Reshaping a minibinder against a NadR/Ttd14 AAA domain-containing protein

The binder covers a patch of this NadR/Ttd14 AAA domain-containing protein where strands meet loops and helix ends. Hydrophobic side chains lie there alongside polar groups and exposed backbone. The binder has 66 residues and three helices. All structures and binding outcomes here come from computation, and none is measured.

Target sequence: MSFVINLIGGPGAGKSTTAAGVFFLLKLLNVRCELVTEFAKELTYDENWSDLKRQLYVTAEQERRQRRLVGKVDFIVTDSPLLLGVAYVSDGRERHAVEQSARSLFNSYNNLNFIIERVKPYQPYGRKQTEEEARAIDQRLFDDVFARESLIPIRGDETAAKTVLQVLSNMGLLPELYDTYGTPN

Starting binder: MKKRIRRLIRIGMDIYTIADNYERAVEKGNPREARLFRRLLRRFGLEPSDVREIKKEYRKLIRELR

Predicted starting complex, target first:
């Protein structure tokens, strides 16, 4: 059985940094885990705008990368939950097809969903979105895309990854190593 | 202050997440997963019969924060 740790947030909220931090901390604890990074970012660096617009394709490849790990690790850590792409699709016919497929795939996993509260100043360098657009995506994720999902809020700052680990420990999902790191004796 | 409120929500969200995953495991017809989440509920002194009330309390808390 594998859990998917989903880090959820709009651009610049701290998803990738938090995912890397969670992966790092789990590895230090000898927990079986893998990091699944954002496929769409590869297309961006390749300047492959035509494929990036094909959200069904992007979702399918993201899911393939995630599915291959199920049953082989205890945790799959990702900054690109399968539902994320729904926030970027225009309303209408394409949204219905993308959303129906993405929800079916997402619901086939054991998800632990962490939604990141944007607390640091927005860093506009190297980003397509304005701060207003990034916050609008945050709101759409919370109010629409993930509205039916259980969400655990975390602060989008340097404490985020440790907070995720604390939540996993509180749930009883980490080995006895928790007593070494989290509980004073 | 403000951090005290966030902590209370996070603690309740841990329990809600376990309860929601239990319900989803039952809906999928996966008894191994359902037994796992039942075990996790029991760490908090809760049973599958509490899931409905847990989800009700979560929704109440979310409404109060919005």
């Amino acid at each position: 059985m594998s859990f998917v740790i989903n880090l959820i947030g709009g651009p610049g909220a701290g998803k990738s940094t938090t995912a890397a931090g969670v992966f790092f901390l789990l590895k230090l604890l000898n927990v079986r885990c893998e990091l699944v990074t954002e496929f769409a970012k590869e297309l961006t660096y390749d300047e492959n705008w035509s494929d990036l617009k094909r959200q069904l394709y992007v979702t399918a490849e993201q899911e393939r990368r995630q599915r291959r790990l199920v049953g082989k690790v205890d945790f799959i850590v990702t900054d690109s939950p399968l539902l994320l792409g729904v926030a970027y699709v225009s309303d209408g016919r394409e949204r219905h097809a993308v959303e129906q497929s993405a929800r079916s795939l997402f619901n086939s996993y054991n998800n632990l969903n962490f939604i990141i509260e944007r607390v640091k100043p927005y860093q506009p360098y190297g980003r397509k979105q304005t701060e207003e657009e990034a916050r609008a995506i945050d709101q759409r994720l919370f109010d629409d895309v993930f509205a039916r999902e259980s969400l655990i809020p975390i602060r989008g700052d340097e404490t985020a990854a440790k907070t995720v680990l604390q939540v996993l420990s509180n749930m009883g999902l980490l080995p006895e190593l928790y007593d070494t790191y989290g509980t004073p004796n | 202050m403000k951090k005290r409120i966030r902590r209370l929500i996070r603690i309740g969200m841990d329990i809600y997440t376990i309860a929601d995953n239990y319900e989803r495991a039952v809906e999928k017809g996966n008894p191994r997963e359902a037994r796992l989440f039942r075990r996790l509920l029991r760490r908090f002194g809760l049973e599958p019969s509490d899931v409905r009330e847990i989800k009700k309390e979560y929704r109440k808390l979310i409404r109060e924060l919005r």

Each trial makes one or more substitutions in the reference, meaning the best design so far, and is compared with it.

Q: What does R24Y+E33Y do, with a tyrosine on each of the first two helices?

A: It is predicted to weaken binding greatly, and the reference stays. Binder R24 normally forms a salt bridge with target E149 and hydrogen bonds to target N107 and the R148 backbone. Binder E33 lies against target M1 and bonds to N110. Tyrosine cannot make that salt bridge, but the variant has no reliable pose, and neither substitution can be blamed individually.

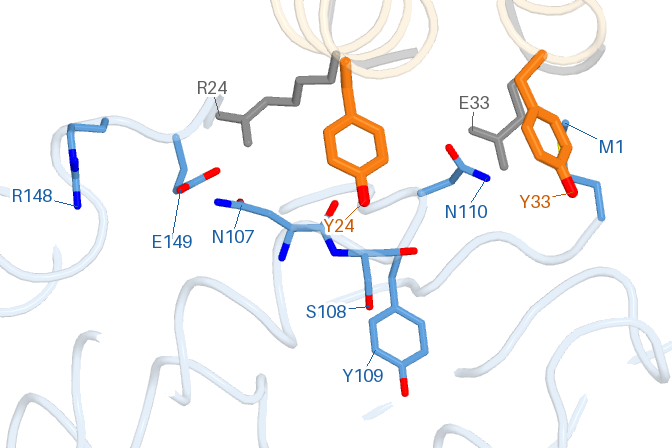
R24Y+E33Y overlaid on the earlier pose near target M1, N107, N110 and E149, with old side chains gray, new ones orange and target residues blue. Only one of the repeated predictions is pictured each time, with dashes for its possible hydrogen bonds; the discussion ignores those that don't recur across predictions.

Q: How does E33H fare in helix 2?

A: Binding is predicted to weaken sharply, so the substitution is set aside. Histidine could in principle replace glutamate's hydrogen bond to target N110, yet the model cannot place this variant with confidence. The contacts do not explain so large a loss.

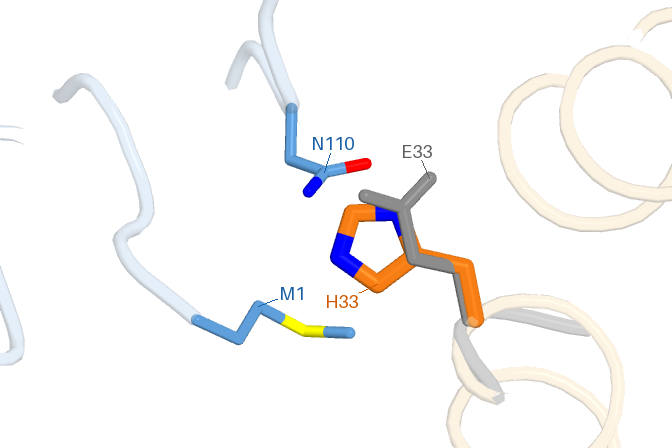
E33H overlaid on the earlier pose beside target M1 and N110.

Q: What follows from I54V in helix 3?

A: This too is predicted to weaken binding greatly and is dropped. Binder I54 has no consistent target contact, yet removing one methylene group leaves the pose uncertain. The isoleucine may support the binder's own fold, though that is only an inference.

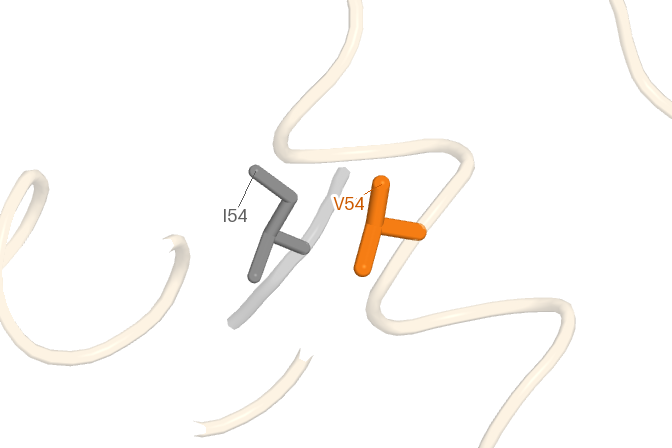
I54V, with no target residue close enough to draw.

Q: What about E33M+L40Y+R66Y, in helix 2 and at the binder's tail?

A: The combination is predicted to weaken binding by a wide margin and is not kept. It removes binder E33's hydrogen bond to target N110, enlarges the leucine resting on target L173, and replaces the arginine against target F142. With no dependable pose, these effects cannot be separated.

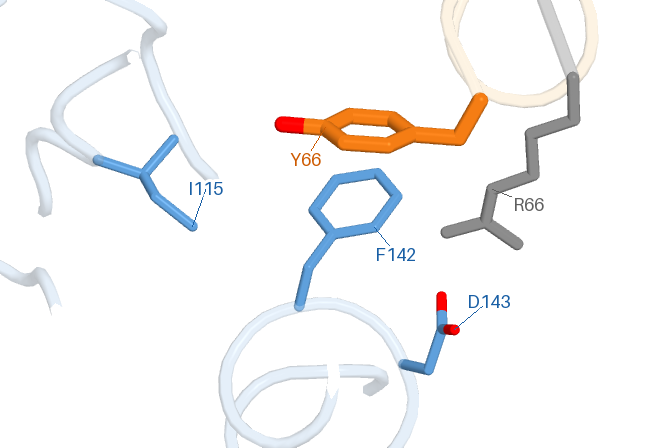
R66Y overlaid on the earlier pose near target I115, F142 and D143.

Q: What happens with D20Q in helix 1?

A: D20Q is predicted to strengthen binding and enters the reference. The aspartate touches and hydrogen bonds to target S150. Glutamine keeps that bond, adds bonds to the target backbone at R148 and S150, and lies against E149. Its longer, neutral amide can donate hydrogen bonds, which plausibly suits backbone carbonyls beside an acidic residue.

Other contacts adjust. Binder T17 trades target I152 for L112 and bonds to S150, binder Y58 reaches the target L151 backbone, and binder R24 lets go of the target R148 backbone.

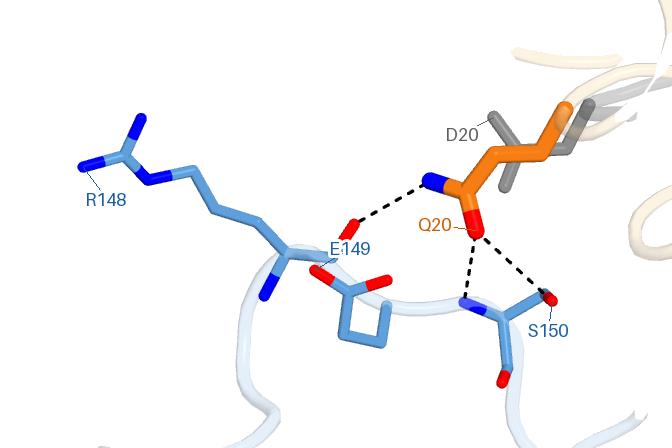
D20Q beside target R148, E149 and S150.

Q: What does N21A+R32A+I62L do across the three helices?

A: It is predicted to weaken binding severely, leaving the reference as it is. Binder N21 hydrogen bonds to the target N111 backbone, which an alanine side chain cannot do. Binder R32 and I62 only graze target M1 and F142, respectively. That makes N21A the natural suspect, but it is not tested alone and no trustworthy pose emerges.

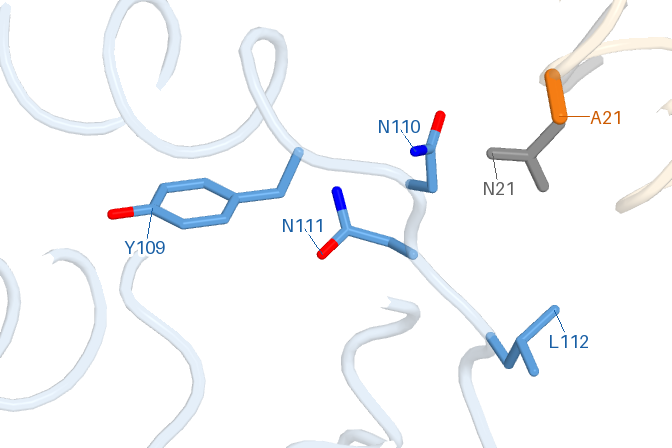
N21A overlaid on the earlier pose near target Y109, N110, N111 and L112.

Q: Does K28R, another helix 1 substitution, make a difference?

A: Yes, it is predicted to strengthen binding and is carried forward. In the reference, the lysine hydrogen bonds to the target S108 backbone. Arginine instead rests against S108 while bonding to N110 and to the backbone of N107 and Y109. The charge is unchanged, so the gain probably comes from the broad guanidinium group, which can serve several acceptors at once.

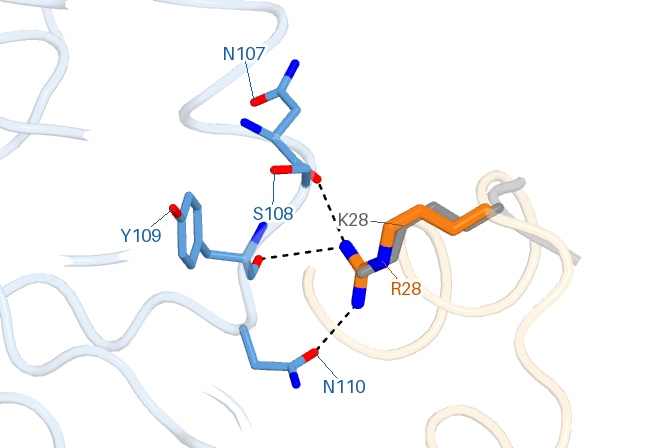
K28R beside target N107, S108, Y109 and N110.

Q: How does M13L+Y16S+E33H fare in helices 1 and 2?

A: The set is predicted to strengthen binding, and all of it joins the reference. Binder position 13 moves its contact from target I152 to P153. At 16, a tyrosine leaning on target S150 gives way to a serine that hydrogen bonds to it through both side chain and backbone. Binder H33 keeps glutamate's contacts with target M1 and N110.

The new bonds may help, but no substitution is isolated. E33H fares badly alone in the starting design, so its effect appears to depend on the surrounding sequence.

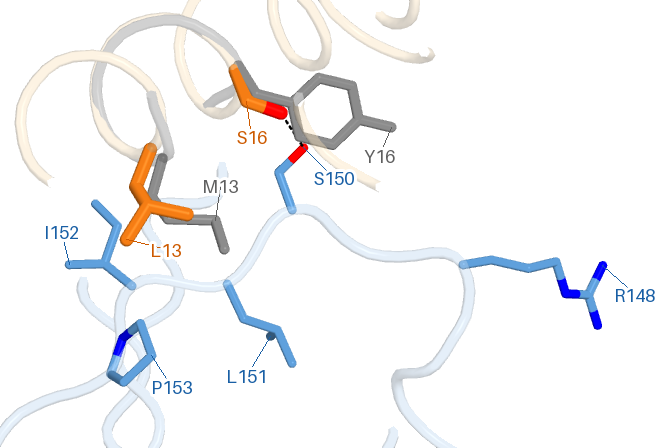
M13L and Y16S near target S150, I152 and P153.

Q: What comes of R10K+F37L+L40I, also in helices 1 and 2?

A: These substitutions are predicted to weaken binding and are discarded. Binder R10's hydrogen bond to the target P153 backbone disappears with lysine. Leucine at 37 still touches target M1 and F3 but, unlike phenylalanine, misses N110. Position 40 shifts from target L173 to M171. Chemically conservative swaps can still lose reach, although each one's share is unknown.

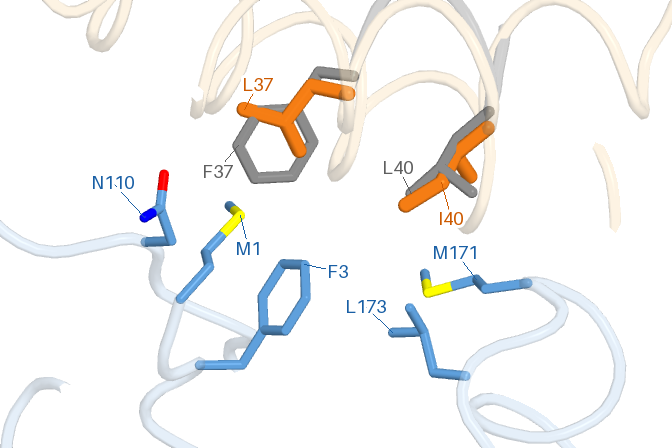
F37L and L40I near target M1, F3, N110, M171 and L173.

Q: What does D14Y+L36F do, with an aromatic ring on each of those helices?

A: Predicted binding is about the same, so the reference stands. Binder D14 touches target M171, and tyrosine extends this to I152, V167 and N170. Phenylalanine at 36 adds target L173 to leucine's contacts with M1 and F3, while binder L40 loses L173. Covering more surface brings no evident benefit here.

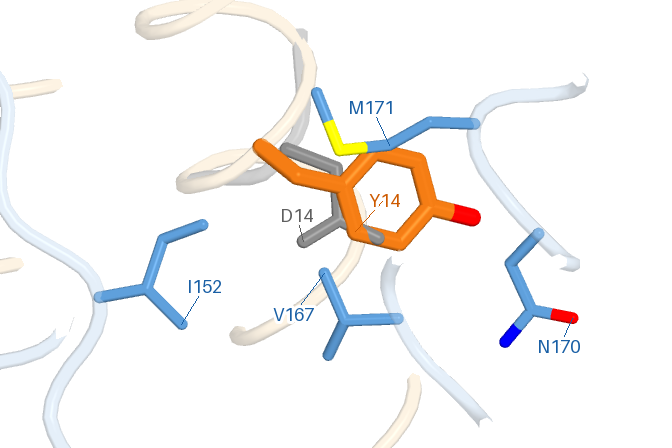
D14Y beside target I152, V167, N170 and M171.

Q: What about R24S+R43T+Y58M, one substitution per helix?

A: Together they are predicted to weaken binding drastically and are rejected. Serine cannot reproduce binder R24's salt bridge to target E149. Binder R43 bonds to the target M171 backbone, probably beyond threonine's reach. Methionine lacks the hydroxyl available to binder Y58, which bonds to the target backbone at E149 and L151. The pose becomes uncertain, and any of these losses could contribute.

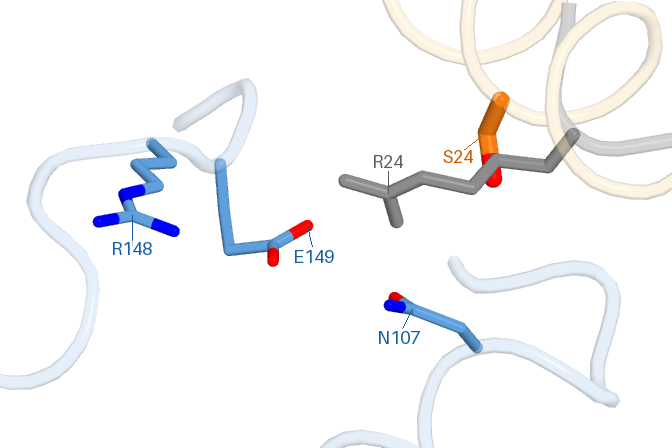
R24S overlaid on the earlier pose near target N107, R148 and E149.

Q: How does L36F behave by itself?

A: It leaves predicted binding essentially unchanged and is not adopted. The ring again keeps target M1 and F3 and reaches L173. This hydrophobic patch seems to accept leucine and phenylalanine about equally.

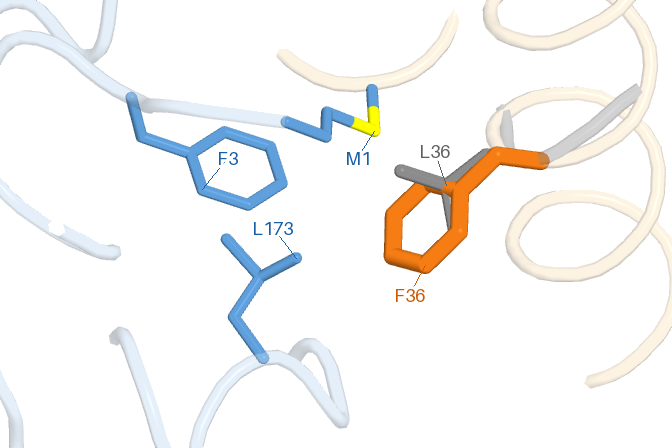
L36F beside target M1, F3 and L173.

Q: What happens with F37R, next door in helix 2?

A: F37R is predicted to weaken binding greatly and is dropped. The phenylalanine sits against target M1, F3 and N110. Arginine keeps F3 and hydrogen bonds to N110, but loses M1, and the binder shifts. Binder T17, N21 and R28 lose contact with target L112, N110 and the Y109 backbone, respectively. A flexible, charged side chain apparently cannot seat the binder here as the ring does.

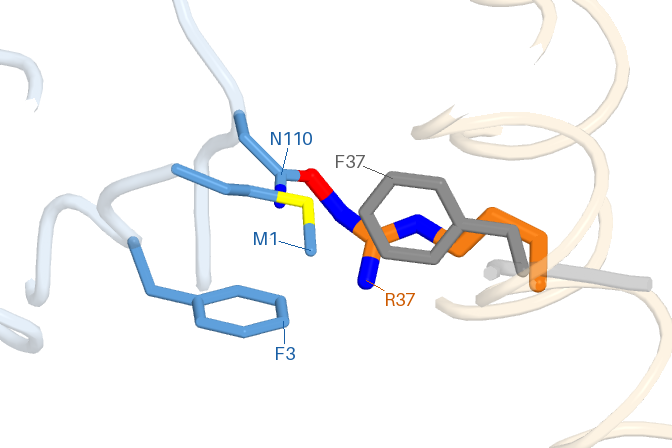
F37R beside target M1, F3 and N110.

Q: What does G12T+L36F do in helices 1 and 2?

A: The pair is predicted to strengthen binding and becomes the reference. Binder F36 adds target L173 as before, and binder R10 now settles against target V167. Neither glycine nor threonine at 12 consistently touches the target. Since L36F alone is neutral, G12T seems to make the difference, by itself or with F36. Replacing a flexible glycine may steady helix 1.

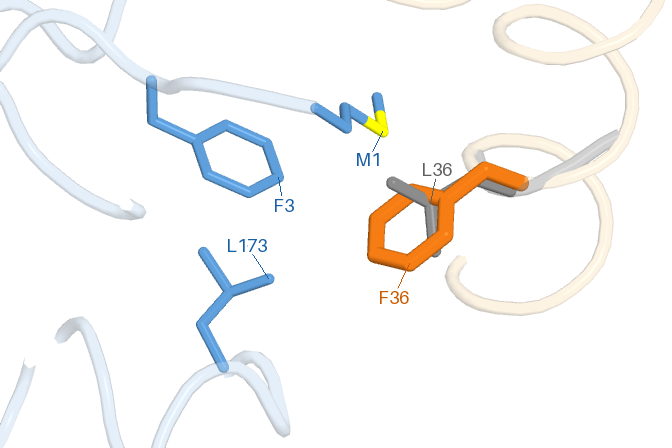
L36F next to target M1, F3 and L173.

Q: How does R66V fare at the binder's tail?

A: The model predicts little change in binding, and arginine stays. Its salt bridge with target D143 is exchanged for valine's nonpolar contacts with F142 and P153. The two kinds of interaction may be worth about the same at this end.

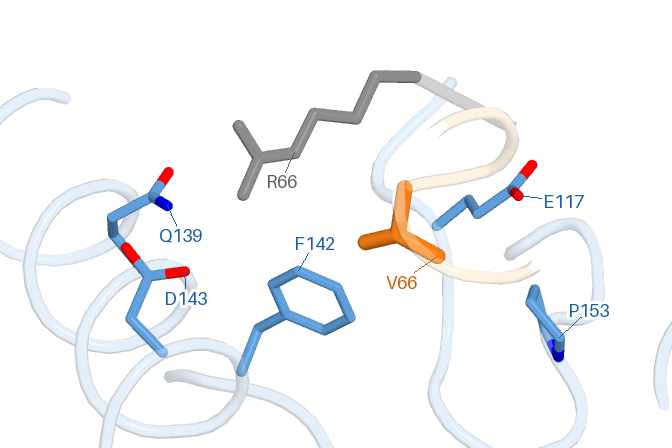
R66V near target F142, D143 and P153.

Q: What about L65F+R66Y in the same region?

A: Predicted binding again holds about level, and the pair is not retained. Phenylalanine lies against target P153, which leucine only brushes. Tyrosine gives up the salt bridge to target D143, meets I115 and F142, and bonds to the I116 backbone. Binder I62 also gains target L151. The tail appears tolerant, but these extra contacts earn no clear advantage.

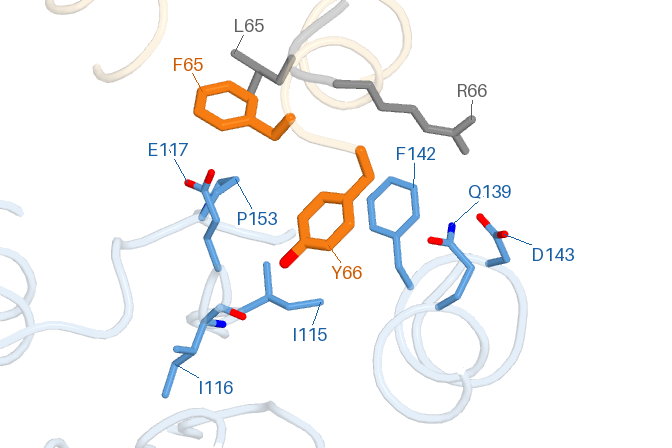
L65F+R66Y near target I115, I116, F142, D143 and P153.

Q: What follows from R24L+F37L+R43F in helices 1 and 2?

A: This set is predicted to weaken binding heavily and is discarded. It removes binder R24's links to target N107 and E149, shrinks the ring against target M1, F3 and N110, and replaces an arginine that now only skims target S169 to G172. No reliable pose results. Every variant replacing R24 fares badly, although each also carries other substitutions.

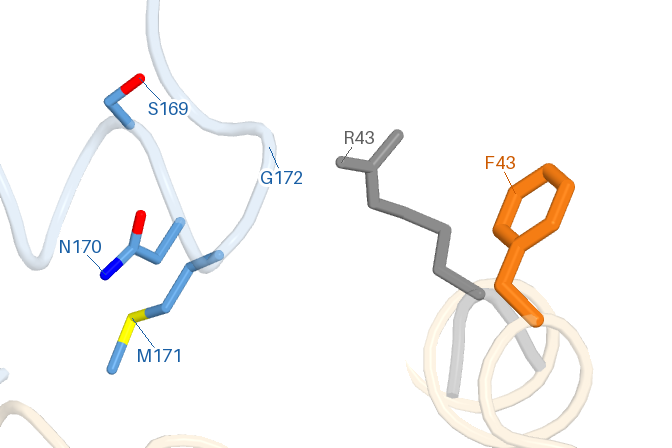
R43F overlaid on the earlier pose near target S169, N170, M171 and G172.

The best design overall carries G12T+M13L+Y16S+D20Q+K28R+E33H+L36F. It is predicted to bind far more strongly than the starting design, and its modelled interface is confident.

Final binder: MKKRIRRLIRITLDISTIAQNYERAVERGNPRHARFFRRLLRRFGLEPSDVREIKKEYRKLIRELR

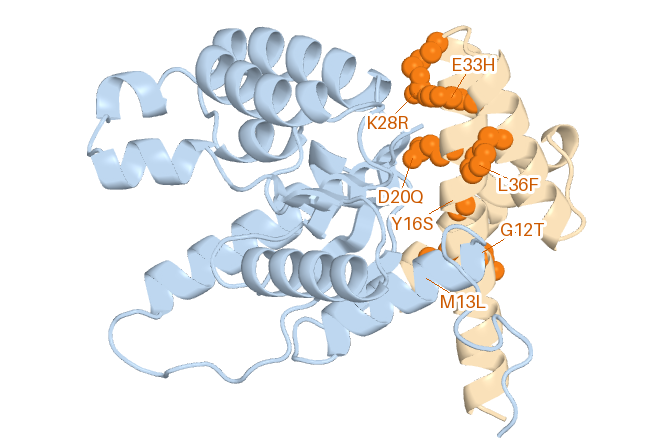
The final complex, with the target pale blue, the binder pale orange and side chains that differ from the start as orange spheres.

Against this target, the predictions favor hydrogen bond donors along helix 1 that reach exposed backbone. The clearest cases are binder Q20 at target R148 to S150 and binder R28 at target N107 to N110. More tentatively, they favor keeping binder R24 beside target E149, N21 at the target N111 backbone, S16 at target S150, and Y58 at the target L151 backbone.

They also favor hydrophobic cover for target M1 and F3, with phenylalanine at binder 37 and leucine or phenylalanine at 36. Binder L13, T17 and I18 continue that cover over target P153, L112 and M171. Away from the interface, threonine at binder 12, paired with F36, and isoleucine at 54 are preferred.

The predictions argue against arginine at binder 37, against trimming I54, and against combinations that strip out the polar anchors. Added bulk at binder 14 or the tail brings more contact without a predicted gain in binding.